Researcher: The target is a PRD domain-containing protein from Corynebacterium.

Target sequence: MDFDLPAVEAVAITLHLVNAGLRQGDLTDTYLMTGVFSQLFEIIEQSYGITVPRESVTAARFITHLRYLFVRARQGTQLQEGMVVLNRSLQLEHPEAIACAGRLAAVLSLRLGQPLTDDEVAYLALHIARLVG

Starting binder: NRSAEEVARELIRKALRAADYLDEYLEASKSGDDGRKPRVEYARFAGELIEEAIEFAQALADENGNPEELRALLRFFFDFLF

This is the structural model for those sequences.
Amino acid sequence: MDFDLPAVEAVAITLHLVNAGLRQGDLTDTYLMTGVFSQLFEIIEQSYGITVPRESVTAARFITHLRYLFVRARQGTQLQEGMVVLNRSLQLEHPEAIACAGRLAAVLSLRLGQPLTDDEVAYLALHIARLVG
Amino acid sequence: NRSAEEVARELIRKALRAADYLDEYLEASKSGDDGRKPRVEYARFAGELIEEAIEFAQALADENGNPEELRALLRFFFDFLF
Repeated sequence: MDFDLPAVEAVAITLHLVNAGLRQGDLTDTYLMTGVFSQLFEIIEQSYGITVPRESVTAARFITHLRYLFVRARQGTQLQEGMVVLNRSLQLEHPEAIACAGRLAAVLSLRLGQPLTDDEVAYLALHIARLVG
Repeated sequence: NRSAEEVARELIRKALRAADYLDEYLEASKSGDDGRKPRVEYARFAGELIEEAIEFAQALADENGNPEELRALLRFFFDFLF
């Protein structure tokens, strides 16, 4: 398959794939991870003093990306590009999200039996910023 | 002319705006709405994100060149959006 598409067409394909994934029940996860997701949402809610609607698309996409993180960690392929400038810029732009991501990372590290890399913490922070924004 | 840090900050802003419009589009789809406005805005910010990622990679190359940094950046934001 040729993926050398214009940006607009790539975006349309992306929207189609994400929408298809949502309709196929990405919201219905295995029992194994349900308690972890609930705990992470509680940490975010307490950190920001908000309520996160668990049935929202935003929450569903957050869960999807947590699953990607779990897969990477279990396969030994955590994000580790050393994107120092990006990570520092994220700390400057969203310091509360980085702090919250650190709290999530502490929980996730225990569940996974390994520490999360700085790039994975930045990835979490970006998703937290999306979720609470 | 922009520093890598300035480009990175704008990249973060555009990625978050694209993600917000994607979520809005997907919420509209759940309600049977066609979601035209958020879909168009998503496409715009996603396109700008790609342009900023190229600028970021160029700024990093000018400071301490590494072509793998563009690939890593695109993978990072691709994984973030999708």

Modeller: All structures here, and all verdicts on whether a change helps or harms binding, are computed rather than measured.

Researcher: My colleague expects the binder mutant with E5→W and R39→V to bind more poorly than the starting design. Do you agree?

Modeller: Yes, it is predicted to bind more poorly. In helix 1, W5 trades a salt bridge with target R88 for packing against V85 and R88. In helix 2, V39 loses the longer arginine's contact with target L15. Either could be responsible, and neither is kept.

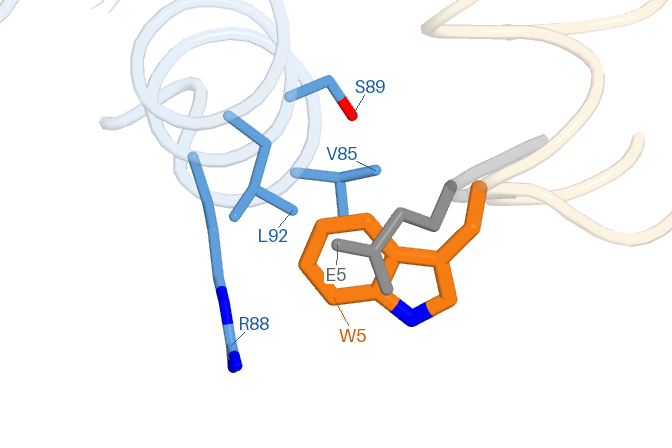
E5→W beside target V85, R88, S89 and L92, with the old side chain gray, the new one orange and target residues blue. Each close-up shows one of several predicted models, with close polar atoms joined by dashes; the discussion ignores those that don't recur across predictions.

Researcher: Could Y42→F give the binder a tighter predicted hold?

Modeller: Yes, the modelled hold is tighter. Both rings pack from helix 2 against target V11 and L15, so the contacts alone don't explain it. Plausibly this nonpolar patch favors a ring with no hydroxyl to strip of water. This mutant becomes the running best.

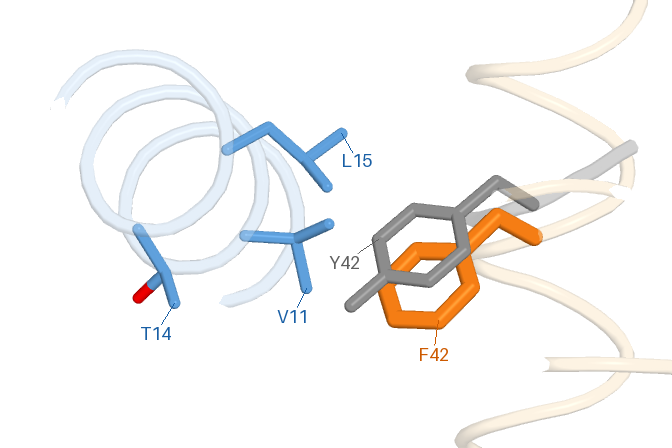
Y42→F beside target V11, T14 and L15.

Researcher: If L22→N were adopted, would it be worth keeping?

Modeller: No, predicted binding declines sharply. The leucine in binder helix 1 rests on target L15, whereas asparagine only grazes target R61. Nearby, binder L26 and S29 lose contact with target N19. A polar amide probably cannot replace that hydrophobic support, so the leucine stays.

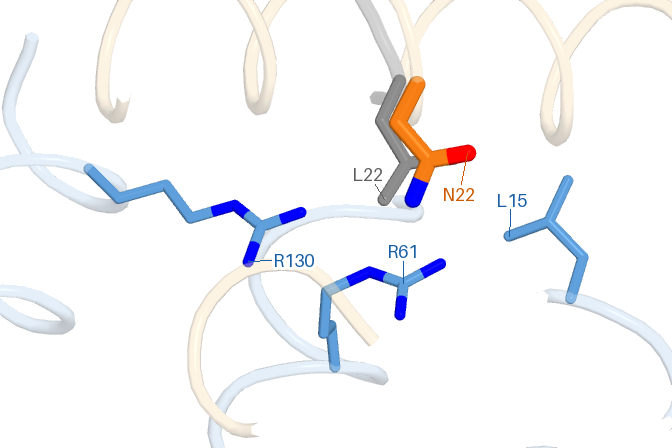
L22→N beside target L15, R61 and R130.

Researcher: Tell me if A43→R with L73→Y compromises predicted binding.

Modeller: No, it is expected to stay about the same. R43 in helix 2 reaches target V8, and Y73 in helix 3 packs against target M83 and L86, which the leucine only brushed. But binder A8 loses target L86 and binder R39 loses target L15, perhaps cancelling the gains. The running best stands.

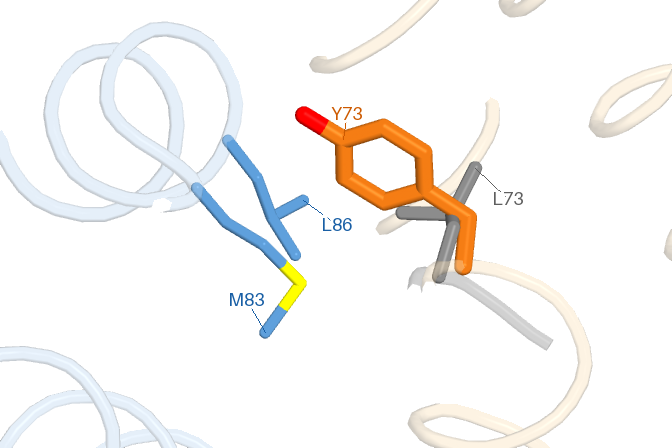
L73→Y beside target M83 and L86.

Researcher: Does the mutant with R13→K, F42→N and F76→Q represent a predicted improvement?

Modeller: No, a large predicted regression, with no reliable placement on the target. Previously, R13 in helix 1 paired with target E93, F42 covered target V11 and L15, and F76 in helix 3 nestled among target L79, M83, L86, Y123 and L126. Making both rings polar is a likely cause, though the substitutions can't be separated. All are dropped.

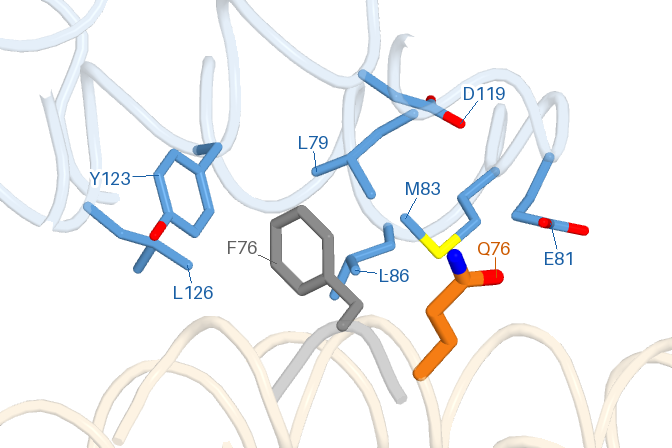
F76→Q, laid onto the earlier design's pose, among target L79, M83, L86, Y123 and L126.

Researcher: Thinking about D23→S, E27→K and L81→Q for the binder. Worth it?

Modeller: Probably not; binding is predicted to fall steeply. In helix 1, D23 formed salt bridges with target R61 and R130, and E27 hydrogen-bonded to the backbone of target V57. Neither replacement makes a lasting contact, and the binder shifts. Q81 in helix 3 retains the backbone hydrogen bond to target R61, so I suspect the loss of the acids beside those arginines.

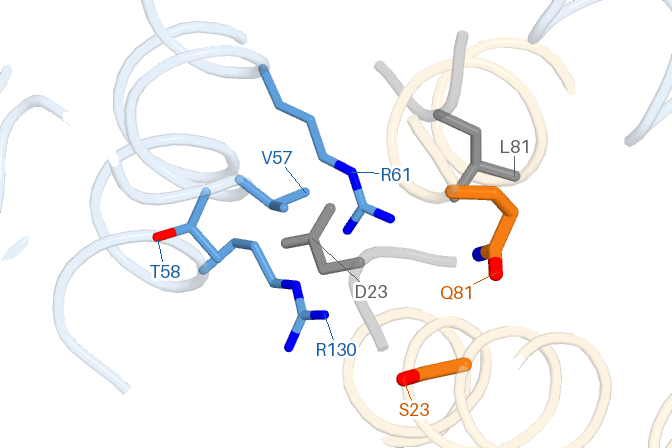
L81→Q and D23→S beside target V57, T58, R61 and R130.

Researcher: Is my colleague right to expect D23→Q with A43→H to bind more poorly than the running best?

Modeller: Yes, much more poorly, by prediction. Neutral Q23 loses both salt bridges and only skims target V57, T58 and R61. H43, like the alanine, has little contact with the target. This again suggests that position 23 needs its negative charge, although it wasn't changed alone. Both are discarded.

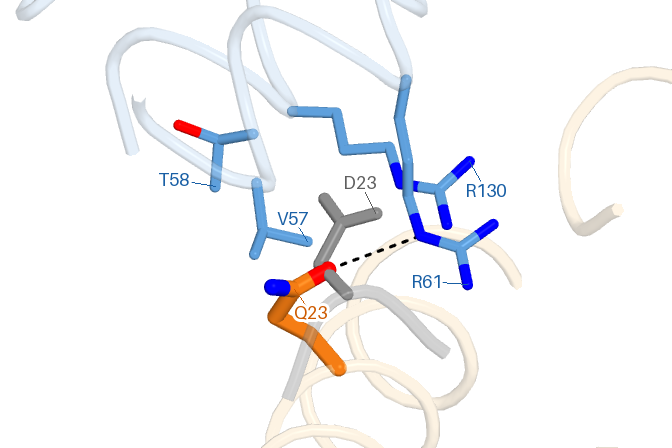
D23→Q beside target V57, T58, R61 and R130.

Researcher: Could E5→S, S29→Y and F80→Q tighten the modelled hold?

Modeller: No, a looser hold is predicted. S5 gains hydrogen bonds to target S89, but Y29 in helix 1 loses serine's bond to target N19. In helix 3, Q80 gives up the ring's packing against target L126, H127 and R130, instead touching Y123 and hydrogen-bonding to H65, R72 and H127. The new polar contacts apparently don't repay the losses, so nothing carries forward.

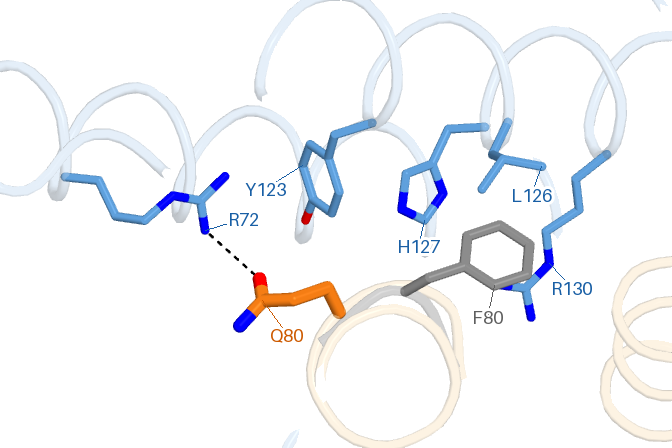
F80→Q beside target R72, Y123, L126, H127 and R130.

Researcher: Would E5→V with L73→I be worth keeping?

Modeller: Yes, predicted binding improves. In the running best, E5 and L73 sit only loosely against the target. V5 makes a backbone hydrogen bond to target S89, and I73 packs against target M83. These branched nonpolar side chains may seat the binder better, though neither can be credited alone. Both join the running best.

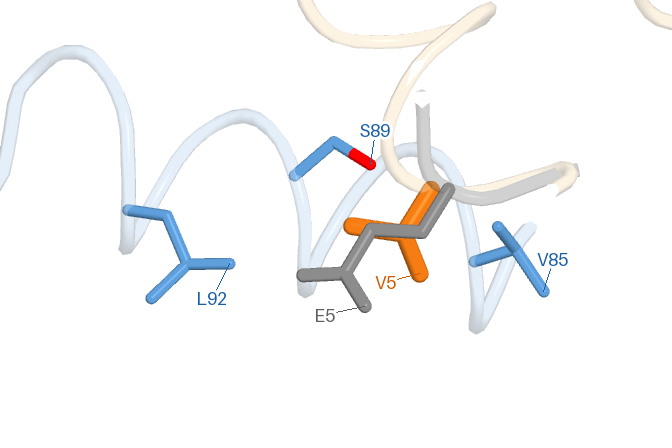
E5→V beside target V85, S89 and L92.

Researcher: Tell me if R9→N, R39→L and I50→W compromise predicted binding.

Modeller: Yes, the predictions say they do. In helix 1, N9 hydrogen-bonds to target S89 but gives up arginine's salt bridge with target E93 and its packing on L92. L39 loses target L15, and position 50 in helix 2 has no steady contact before or after. The lost charge pair is a plausible cause. The running best is unchanged.

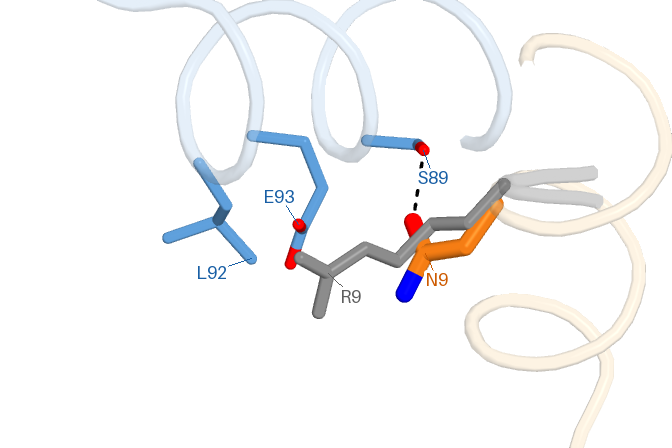
R9→N beside target S89, L92 and E93.

Researcher: Is the mutant with A8→V, A46→V and G65→R an improvement?

Modeller: Yes, an improvement in predicted binding. In helix 1, A8 touched only target L86, while the larger V8 also reaches V85 and S89. Loop residue R65 packs against target V85, where glycine offered nothing. V46 in helix 2, like the alanine, has no regular target contact. Fuller packing around target V85 may explain the gain, and all three are carried forward.

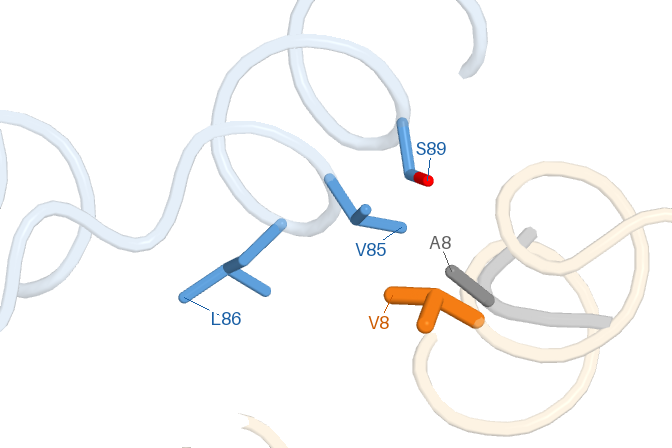
A8→V beside target V85, L86 and S89.

Researcher: Thinking about L22→N on this new running best. Worth it?

Modeller: Probably not; a large drop in binding is predicted. N22 leaves target L15 and barely reaches target R61 and R130. Binder Y25 also loses L15, and binder L26 loses target N19. The leucine stays, as it seems to steady this whole stretch of helix 1.

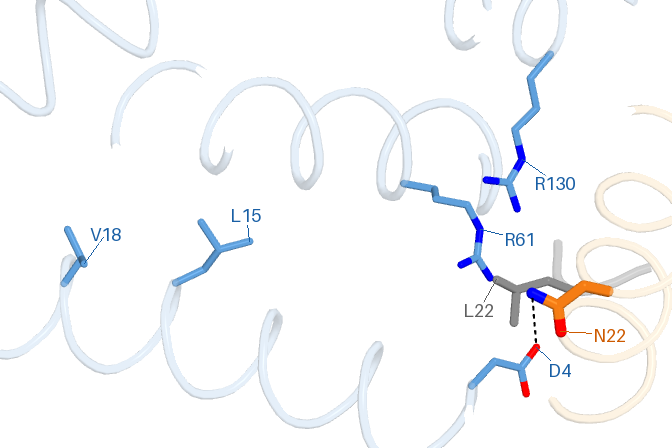
L22→N beside target L15, V18, R61 and R130.

Researcher: My colleague expects L22→N, L26→A and F80→A together to weaken binding. What is your opinion?

Modeller: The predictions agree: it weakens greatly, and the binder moves. N22 again loses target L15. Binder L26 spanned target V18, N19, L22, V57 and R61, a surface alanine hardly reaches. A80 touches target Y123 and bonds through its backbone to H127, but the ring's packing is gone. Since L22→N alone is so damaging in the models, the alanines' share is unclear. None is kept.

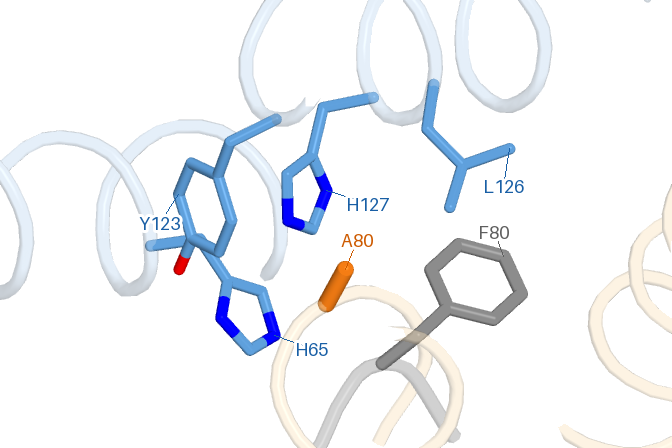
F80→A, with the old binder laid onto the new pose, beside target H65, Y123, L126 and H127.

Researcher: Could F78→K, F80→A and F82→Q give a tighter predicted hold?

Modeller: No, the computed hold is far looser. K78 in helix 3 reaches target I13 and H16, where the ring had no steady contact. A80 retains packing only on target L126, and Q82 at the binder's tip swaps packing on target T14 for backbone bonds to R61 and H65. The binder shifts, and its L22 and Y25 leave target L15. Removing so much aromatic bulk may unseat it, so the rings stay.

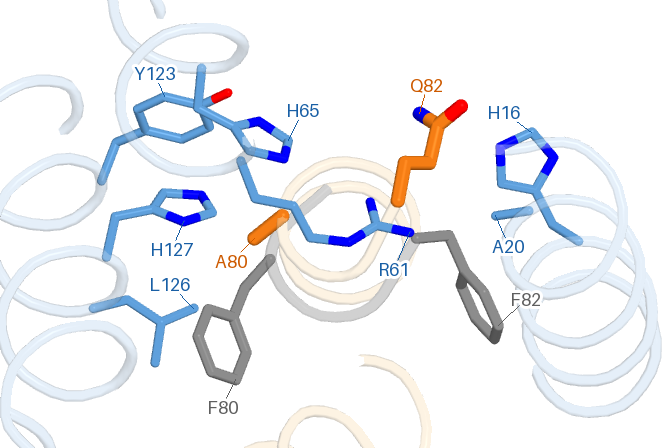
F80→A and F82→Q beside target R61, H65, Y123, L126 and H127.

Researcher: Would F80→A alone be worth adopting?

Modeller: No, predicted binding declines, though less than in the two preceding mutants. A80 makes backbone hydrogen bonds to target H65 and R130 and still touches L126, but no longer packs against H127 or R130. The ring itself therefore appears to matter, and it remains.

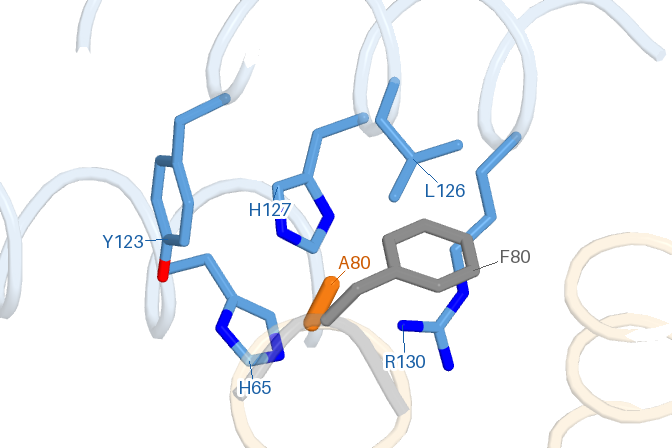
F80→A beside target H65, Y123, L126, H127 and R130.

Researcher: Tell me if L22→N with L60→F compromises modelled binding.

Modeller: Yes, predicted binding suffers badly. F60 in helix 2 gains packing on target V85, which the leucine lacked. But N22 loses target L15, the binder is displaced, and its D23 loses a hydrogen bond to target T58. The added ring doesn't appear to make up for L22→N, and both are set aside.

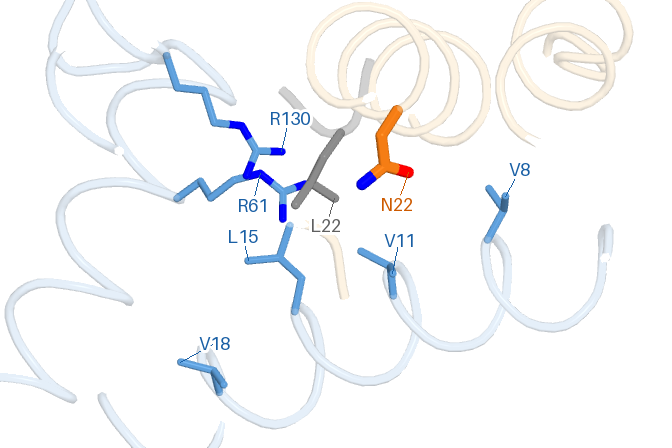
L22→N beside target L15, V18, R61 and R130.

Researcher: Does R39→L by itself represent an improvement?

Modeller: No; predicted binding is about the same. Arginine packs against target A12 and L15, and leucine against target V8 and A12, so the charge seems dispensable. That suggests the earlier decline with R9→N and I50→W owed more to those two. R39 stays.

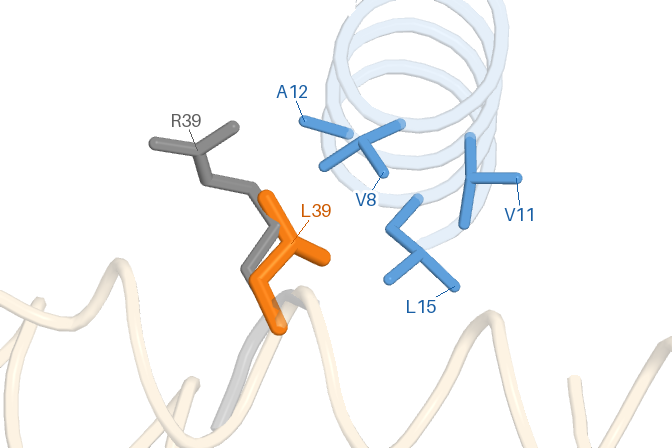
R39→L beside target V8, V11, A12 and L15.

Researcher: Which design is best overall?

Modeller: The one carrying E5→V, A8→V, Y42→F, A46→V, G65→R and L73→I. It is predicted to bind far better than the start, with a confidently modelled interface.

Final binder: NRSAVEVVRELIRKALRAADYLDEYLEASKSGDDGRKPRVEFARFVGELIEEAIEFAQALADENRNPEELRAILRFFFDFLF

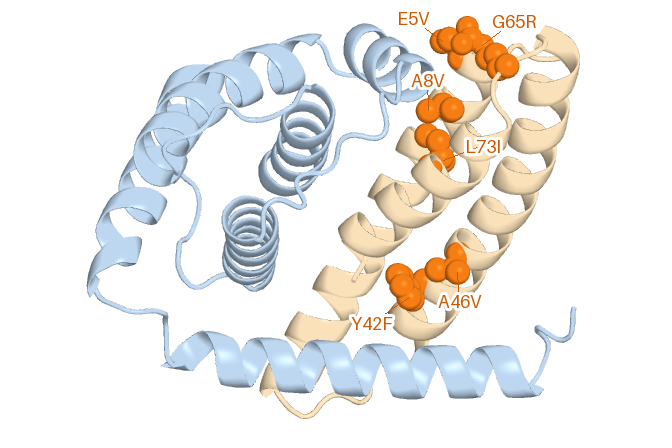
The final complex, with the target pale blue, the binder pale orange and side chains that differ from the start as orange spheres.

Researcher: What does this target want from a binder?

Modeller: The predictions favor nonpolar packing supported by a few charge pairs. Single substitutions give the clearest evidence: leucine at binder position 22 against target L15, phenylalanine at 42 over target V11 and L15, and phenylalanine at 80 against target L126, H127 and R130.

Combined substitutions suggest keeping aspartate at 23 near target R61 and R130, arginines at 9 and 13 facing target E93, and the broad hydrophobic contacts of binder L26 and F76. Around target M83 to S89, the favored binder has valines at 5 and 8, isoleucine at 73 and arginine at 65. Binder position 39 accepts arginine or leucine.

The predictions argue against making the central nonpolar residues polar or small, or removing the charge at 23. Extra contacts elsewhere did not offset those losses in the models.